Editing a minibinder against a metal-dependent phosphohydrolase

An aspartate stands on a helix near the start of this metal-dependent phosphohydrolase, a negative charge beside a patch of leucine, isoleucine and aromatic side chains. A helical minibinder of 92 residues was modelled against that surface and then edited, with each variant made from and compared with the incumbent, the best design up to that point. All structures and binding changes described here were predicted by computation, and none was observed in an experiment.

Target sequence: MQHLDHAIQIALEAHEGQADKTDRPYFEHCQRVALLVSGDETRTVAYLHDVAEKGNGWTLDRLREEGFPPAIISAVDALTRRPDEADDDFVRRAASNPLALPVKQADLEDNLRQAEQAGKNTEKYQSGLDLLRDLRSGQ

Starting binder sequence: MSKSERYIAEIRELLEELIEMIEESERRRRRGSSRKERRRRRRRRLKALRRILRIHLDLLLNIKETGEEPSENGRIAKELLKEIMKAAKRIR

A model of the two together, with the target as the first chain:
Amino acid sequence: MQHLDHAIQIALEAHEGQADKTDRPYFEHCQRVALLVSGDETRTVAYLHDVAEKGNGWTLDRLREEGFPPAIISAVDALTRRPDEADDDFVRRAASNPLALPVKQADLEDNLRQAEQAGKNTEKYQSGLDLLRDLRSGQ
Amino acid sequence: MSKSERYIAEIRELLEELIEMIEESERRRRRGSSRKERRRRRRRRLKALRRILRIHLDLLLNIKETGEEPSENGRIAKELLKEIMKAAKRIR
């Protein structure tokens, strides 16, 4: 309920004027990721997943101030790339958070589709998906 | 009416209302409204937009869950999103 509606509002504001790889509003990417996951909590994370990384004026601390539960904040943190973090390390970190994992998979899937449509290199996204598959099989 | 068709109808009605609010805001800006009044009206339009996008998410989920893809309602949902986001760019 309230957190999901709140997350949609924040994603609209945070990504205003931003475009995805296909030159569509970045919010549409967030909605596609939300469609690929299940449950209100996970969809809340989906809408917020790039807010701290790409959102205008948004930080993890600001999301805490908005009243999101620690579980959601922790998942968004796990989905926020750190300086000089290697792609594989980022994927493994996101995969270690149960709420972030399905969002990371959906994010990679959507970025793969965008890259294919835009005629851009897809190897990074496919490698990330392969790594997630391998990590889940090792469970 | 299918559940998807009810969502589509609701989105169209709400989007028409949002466009009217946007047009009123554009008229008031030309007449010189206060900064506080403009911020208040912008918040209302953003809240309306958020409501529309939440219903749009529900529409897409319903289409997916009922196996309507590819479908007329799926095509309409995609076109509606483009219209919604076009209106969103006019919220200032």
């Amino acid at each position: 309920m309230q957190h999901l509606d709140h997350a949609i509002q924040i994603a609209l504001e945070a990504h205003e004027g931003q475009a995805d790889k296909t030159d569509r509003p970045y919010f549409e990417h967030c909605q596609r990721v939300a469609l690929l996951v299940s449950g209100d909590e996970t969809r809340t994370v989906a809408y917020l997943h790039d807010v701290a990384e790409k959102g205008n004026g948004w930080t993890l601390d600001r999301l805490r101030e908005e009243g999101f539960p620690p579980a959601i904040i922790s998942a968004v943190d796990a989905l926020t790339r750190r300086p000089d973090e290697a792609d594989d390390d980022f994927v493994r970190r996101a995969a270690s958070n149960p709420l972030a994992l399905p969002v990371k998979q959906a994010d990679l899937e959507d970025n793969l589709r965008q890259a294919e449509q835009a005629g851009k290199n897809t190897e990074k996204y496919q490698s990330g998906l392969d790594l997630l598959r391998d990590l889940r099989s090792g469970q | 009416m299918s559940k998807s068709e009810r969502y589509i109808a609701e989105i169209r009605e709400l989007l028409e209302e949002l466009i009217e609010m946007i047009e009123e805001s554009e008229r008031r800006r030309r007449r010189g409204s206060s900064r506080k009044e403009r911020r208040r009206r912008r918040r209302r339009r953003l809240k309306a937009l958020r409501r529309i996008l939440r219903i749009h998410l529900d529409l897409l989920l319903n289409i997916k869950e009922t196996g309507e893809e590819p479908s007329e309602n799926g095509r309409i949902a995609k076109e509606l999103l483009k219209e919604i986001m076009k209106a969103a760019k006019r919220i200032r």

The binder's second helix supplied most of the starting interface. Its Arg50 and Arg54 both formed salt bridges with that aspartate, the target's Asp5, while Leu49, Leu53, Leu57, Leu60 and Leu61 made a nonpolar stripe across the target's Leu12, Phe27, Tyr47 and Leu35. Binder Arg42 paired with target Glu16, and binder His56 hydrogen-bonded to target Gln31. From the third helix, Leu81 and Met85 rested near the target's Phe27 and Glu28.

The first variant combined Arg50Glu, Arg54Gln and Leu61Ala, and it ranked far worse than the starting design in silico. It could not be placed reliably on the target. The edits removed both positive partners of target Asp5, introduced an acid at one of those positions, and shortened the leucine that had lain against target Leu35 and Arg43. Any of these could have contributed.

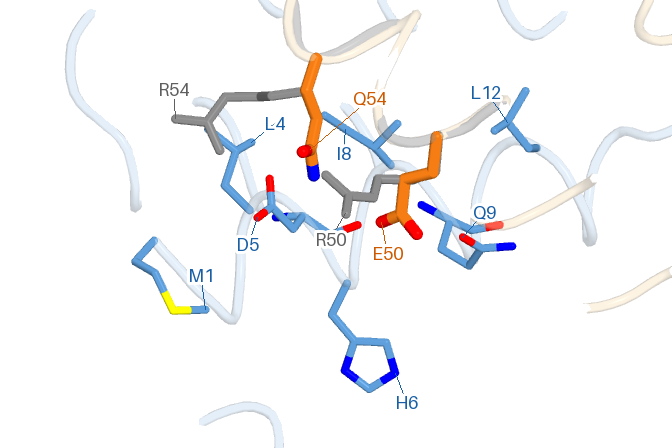
Arg50Glu and Arg54Gln, laid onto the earlier pose near target Leu4, Asp5, Ile8 and Gln9, with old side chains gray, new ones orange and target residues blue. Here and below, any dashes link polar atoms that lie close in one sampled model; a bond that most other predictions lack is treated as absent in the text.

Arg50Glu alone also scored far below the incumbent. The arginine had stretched along the target's Asp5, Ile8, Gln9 and Leu12. Glutamate still touched all of these but Leu12, yet it brought its negative charge close to Asp5. Trading attraction for repulsion probably explained much of the predicted loss.

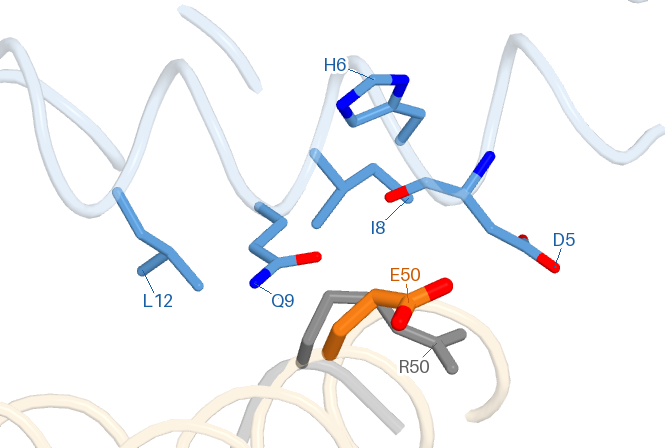
Arg50Glu beside target Asp5, Ile8, Gln9 and Leu12.

With Arg54Tyr, the binder underperformed by a wide margin in silico, and the model found no trustworthy arrangement for the complex. Arginine had offered a flexible hydrocarbon stem to target Leu4 and Ile8 and a charged tip to Asp5. A rigid, neutral ring presumably could not do both jobs.

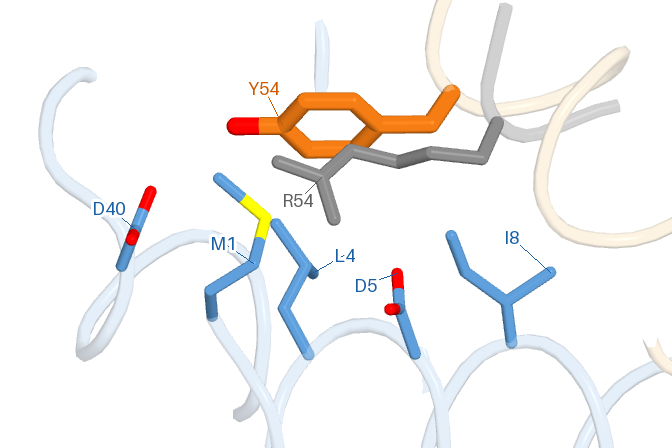
Arg54Tyr with target Leu4, Asp5 and Ile8 nearby.

Leu57Ile, Leu61Phe and Lys82Tyr together ranked far worse, again without a dependable binding mode. Binder Leu57 had leaned on target Tyr47 and Leu61 on Leu35 and Arg43, whereas Lys82 had only grazed target Arg24. Both leucine replacements remained hydrophobic, so altered shape may have been the trouble, though the three effects could not be separated.

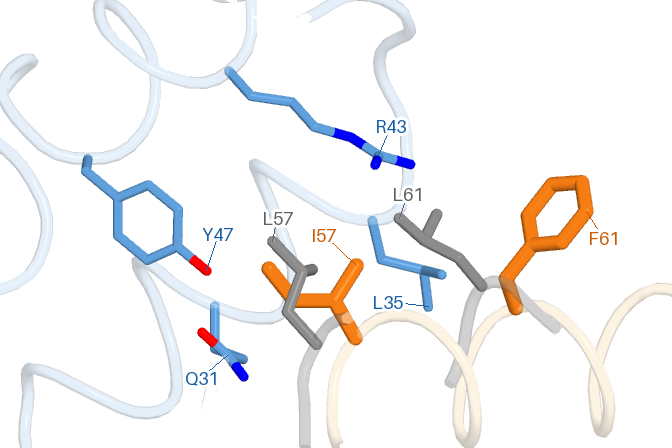
Leu57Ile and Leu61Phe near target Leu35, Arg43 and Tyr47.

A variant carrying Ile11Thr, Leu18Phe and Pro70Glu scored about level with the incumbent and was not kept. The first two positions lay in the binder's first helix and the third in a loop. None engaged the target consistently before or after, which fitted the unchanged prediction.

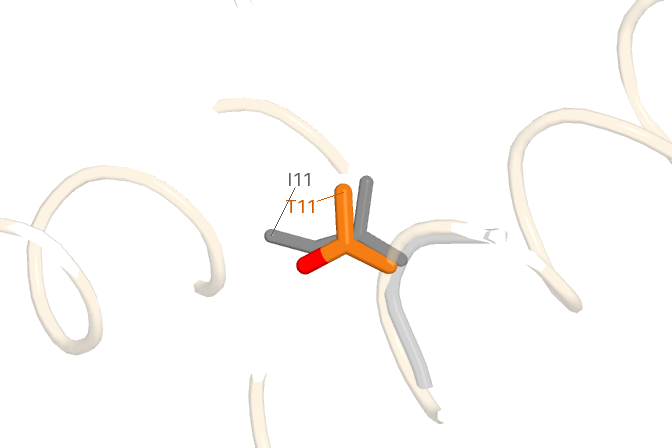
Ile11Thr, with no target residue close enough to be drawn.

The combination of Leu46Ile, Arg50Ala and Leu81Ala fell far below the incumbent in silico, and its placement was uncertain. Binder Leu46 had merely brushed target Gln9, but the alanines cut away both Arg50's reach along the Asp5 helix and Leu81's contact with target Glu28. Since alanine carries no charge, this result suggested that a design could suffer through lost contacts without any added repulsion.

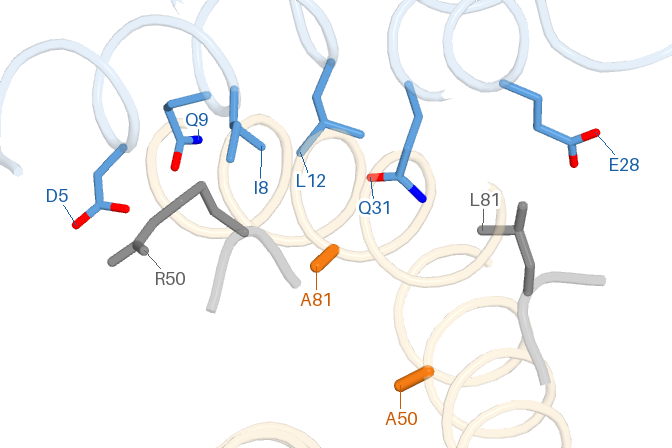
Arg50Ala and Leu81Ala, laid onto the earlier pose, near target Asp5, Ile8, Gln9, Leu12 and Glu28.

Arg50Asp, made on its own, ranked far worse and gave no reliable complex. Aspartate has the same charge as target Asp5 and is too short to cover the surface that arginine had spanned. Both acids had now been tested singly at this position, and both pointed to a predicted dislike of negative charge there.

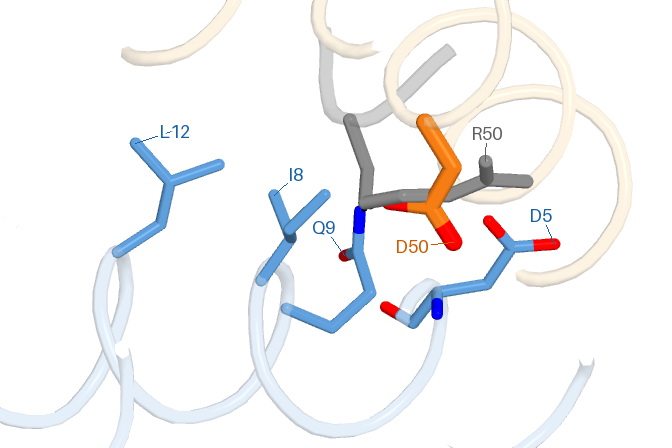
Arg50Asp facing target Asp5, Ile8, Gln9 and Leu12.

Lys47Arg, Arg54Ala and Leu61Ile jointly underperformed heavily in silico, leaving the binder's position unresolved. The first edit kept a positive charge at the fringe near target Gln9, and the third reshaped the side chain next to target Leu35 and Arg43. Arg54Ala removed a salt bridge to Asp5 along with the contacts to Leu4 and Ile8. It was a plausible cause, given the tyrosine result, but was not isolated.

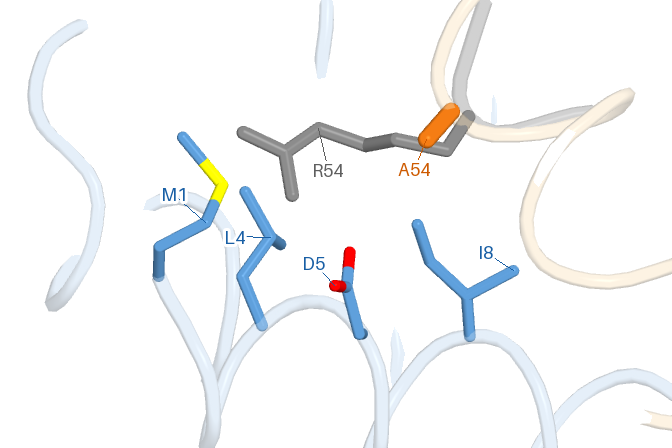
Arg54Ala near target Leu4, Asp5 and Ile8.

Leu61Thr outperformed the starting design in silico and became the incumbent. Leucine had made nonpolar contact with target Leu35 and Arg43, whereas the smaller threonine hydrogen-bonded to Arg43. Binder Leu57, a helical turn away, also came to rest against that arginine. A hydroxyl is a suitable acceptor for an arginine's donor groups, and the new bond and closer neighbor apparently outweighed the lost contact with Leu35.

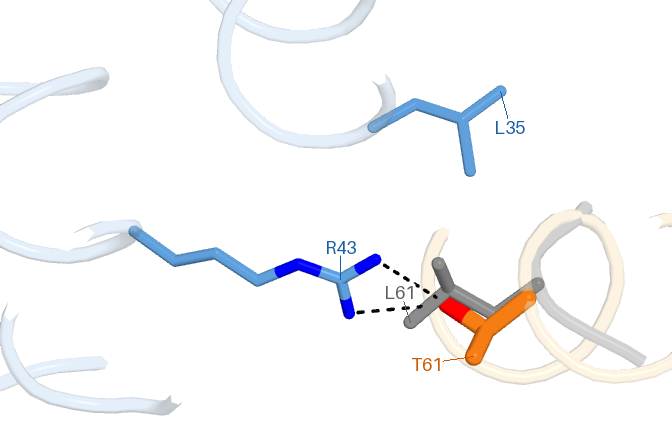
Leu61Thr beside target Leu35 and Arg43.

Arg54Asn, Leu57Phe and Thr61Leu, introduced together, scored far below the new incumbent. The binder was modelled in a different orientation. Its Phe57 lay against target Gln31, Arg32 and Leu35 instead of Arg43 and Tyr47, Asn54 had left the Asp5 region and just skimmed Gln31, and Leu61 had no lasting partner. The phenylalanine's new contacts thus came with the loss of the old arrangement.

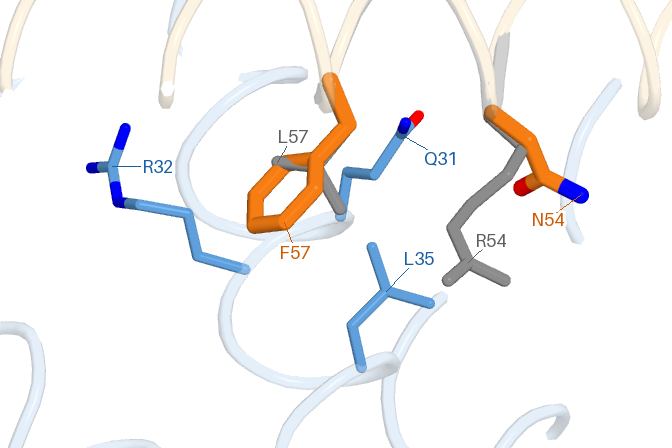
Leu57Phe and Arg54Asn with target Gln31, Arg32 and Leu35, the old binder laid onto the new pose.

Arg28Lys, Leu57His and Thr61Leu as a set ranked better than the threonine design, and this variant took over as the incumbent. Binder His57 nestled against target Ile8 and Tyr47 and hydrogen-bonded to the tyrosine. Leu61 regained its original contacts with Leu35 and Arg43 in place of threonine's hydrogen bond, while Lys28, in the first helix, stayed clear of the target.

The interface also shifted elsewhere. Binder Arg50 gave up its salt bridge to Asp5 and its contact with Ile8, and instead lay against target His6 and hydrogen-bonded to His6 and Gln9. Binder Arg42 lost its pairing with target Glu16. Those salt bridges were evidently dispensable in this setting. Histidine, a compact ring that can both fill space and hydrogen-bond, seemed the likeliest source of the predicted gain, although it was never tested alone.

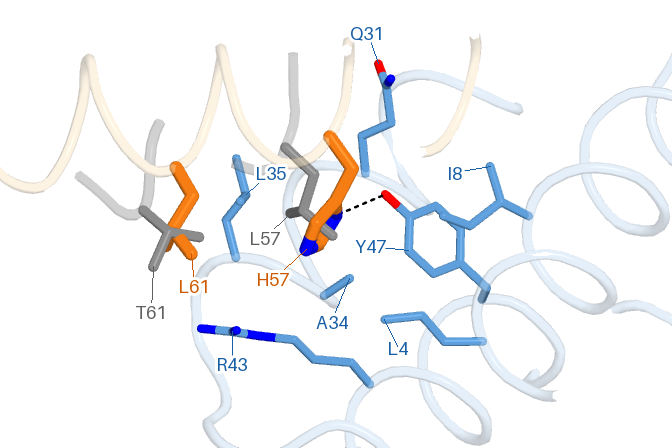
Leu57His and Thr61Leu among target Ile8, Leu35, Arg43 and Tyr47.

Leu46Glu ranked about the same as the incumbent and was set aside. Where leucine had grazed target Gln9, the glutamate variant formed a hydrogen bond to it involving the backbone. Binder Arg92 gained a salt bridge to target Glu16, but Arg50 lost its bond to His6 and Arg54 its contact with Leu4. These gains and losses may have cancelled.

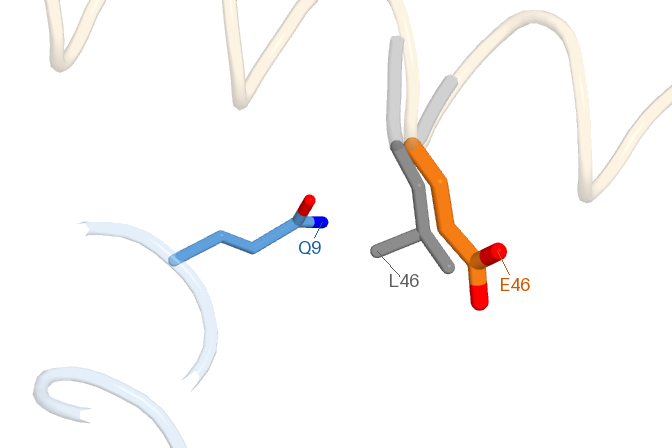
Leu46Glu next to target Gln9.

The variant with Leu46Phe, His56Gln and Leu81Arg underperformed badly in silico. Its local contacts looked reasonable: Phe46 made a backbone hydrogen bond with target Gln9, Gln56 preserved the bond to Gln31, and Arg81 formed a salt bridge with Glu28. However, position 81 no longer touched target Phe27, and the contacts of binder Arg50 with His6 (its hydrogen bond), Arg54 with Leu4 and Lys89 with Glu16 were lost. The first two of those had also gone with Leu46Glu at no clear cost. Uncovering Phe27 may have mattered, but the contacts did not fully explain so large a drop.

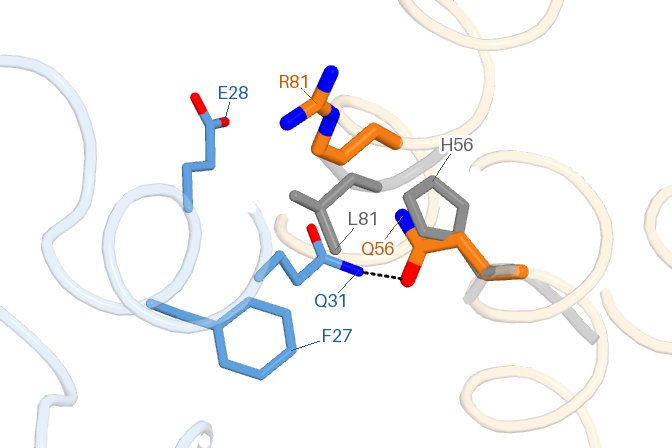
Leu81Arg and His56Gln near target Phe27, Glu28 and Gln31.

His57Trp, Leu61Tyr and Lys64Met together ranked far worse, and no convincing complex emerged. Two large rings replaced the histidine bonded to target Tyr47 and the leucine beside Leu35 and Arg43. Binder Lys64 had been only lightly in touch with target Leu35 and Leu36. Crowding at positions 57 and 61 was a reasonable guess, though an unproven one.

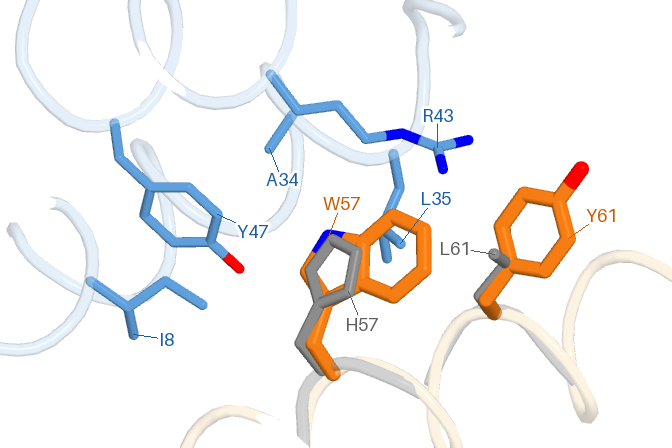
His57Trp and Leu61Tyr, laid onto the earlier pose, near target Ile8, Leu35, Arg43 and Tyr47.

Glu23Gly scored on a par with the incumbent. This position in the binder's first helix made no sustained contact with the target in either form. Glycine generally weakens helices, but no such cost showed in the predicted binding.

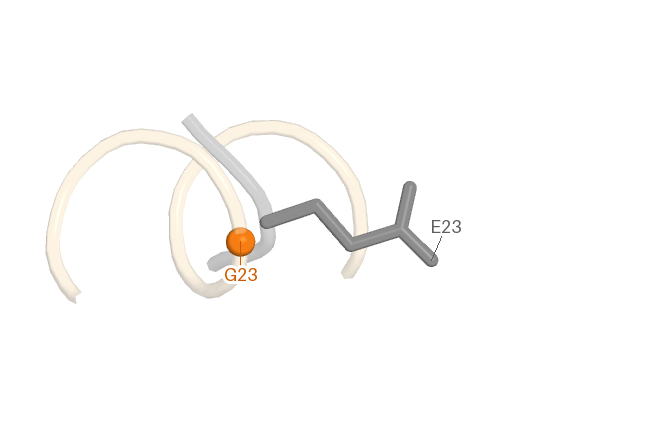
Glu23Gly, with no target residue within drawing distance.

Arg12Lys left the ranking essentially unchanged. It exchanged one positive side chain for another in the binder's first helix, and neither engaged the target.

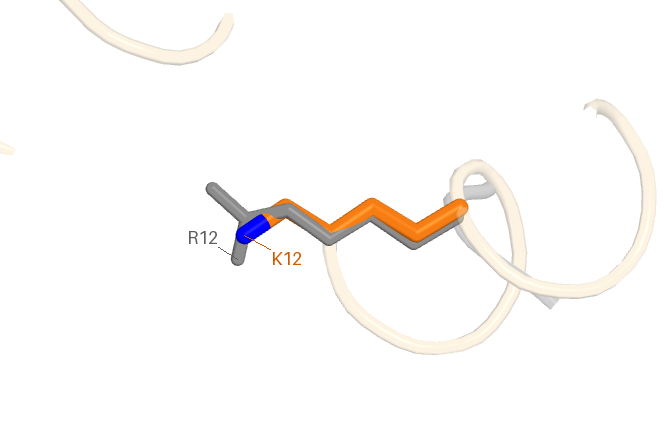
Arg12Lys, shown without any nearby target residue.

Glu16Lys, in the same binder helix, likewise ranked alongside the incumbent. It reversed a charge, as Arg50Glu had, but here there was no target partner to attract or repel. None of these three single edits was carried forward.

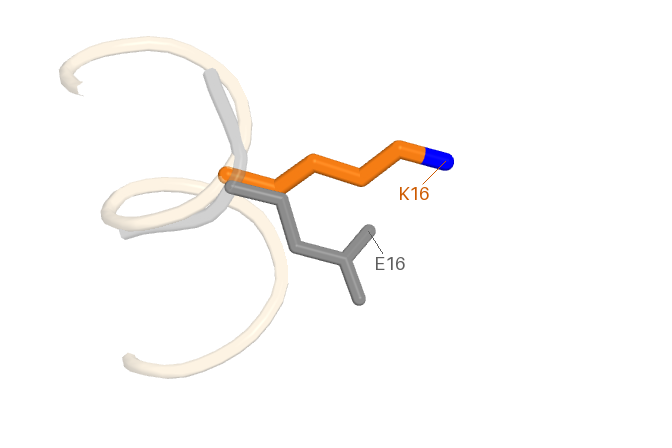
Glu16Lys on the binder, with no target residue near enough to show.

Arg50Gln, Leu81Gln and Ala88Leu in combination scored far below the incumbent. Binder Gln50 still touched target Asp5 and hydrogen-bonded to Gln9, but no longer reached His6. Gln81 exchanged leucine's nonpolar contacts with target Phe27 and Glu28 for hydrogen bonds to Glu28 and Gln31, while binder His56 lost its own bond to Gln31. Leu88 settled against target Leu12 and Glu13, where alanine had scarcely reached Leu12. The added contacts apparently did not make up for those surrendered, though no single edit could be blamed.

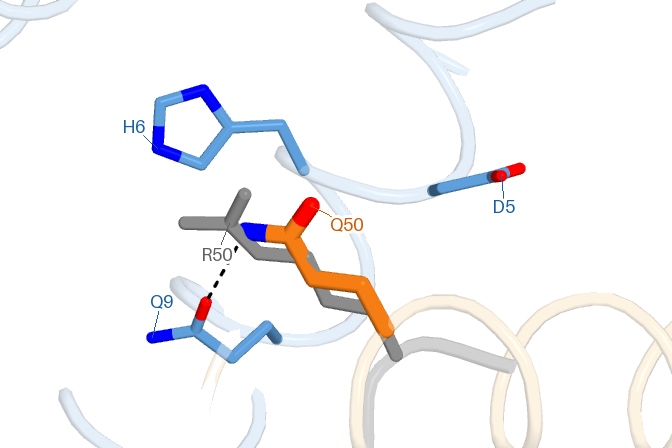
Arg50Gln beside target Asp5, His6 and Gln9.

The best design overall was therefore the one produced by Arg28Lys, Leu57His and Thr61Leu. Because position 61 had returned to leucine, it differed from the start only by Arg28Lys and Leu57His. It ranked far better than the starting design in silico, and its interface was predicted with confidence.

Final binder sequence: MSKSERYIAEIRELLEELIEMIEESERKRRRGSSRKERRRRRRRRLKALRRILRIHHDLLLNIKETGEEPSENGRIAKELLKEIMKAAKRIR

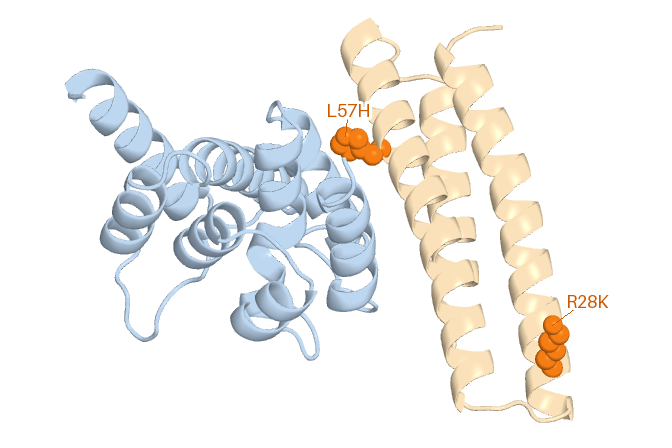
The whole final complex, with the target pale blue, the binder pale orange and the side chains that differ from the start as orange spheres.

Against this target, the predictions favored long, positive side chains at binder positions 50 and 54: one arginine hydrogen-bonding to target His6 and Gln9, the other pairing with Asp5 and covering Leu4. They favored a compact polar ring at 57, between target Ile8 and Tyr47, and the best design retained His56 as a partner for Gln31. Its nonpolar support came from binder Leu53 against Ile8, Gln9 and Leu12, Leu60 against Gln31 and Leu35, and Leu81 and Met85 around Phe27, although none of these was edited singly. Position 61 accommodated either leucine against Leu35 and Arg43 or threonine bonded to Arg43.

The predictions most clearly disfavored acids at 50 and tyrosine at 54. On the weaker evidence of combined edits, they also argued against shortening either arginine, placing bulkier rings at 57 or 61, and putting small or polar residues at 81. Edits away from the interface, on their own, made little difference to predicted binding.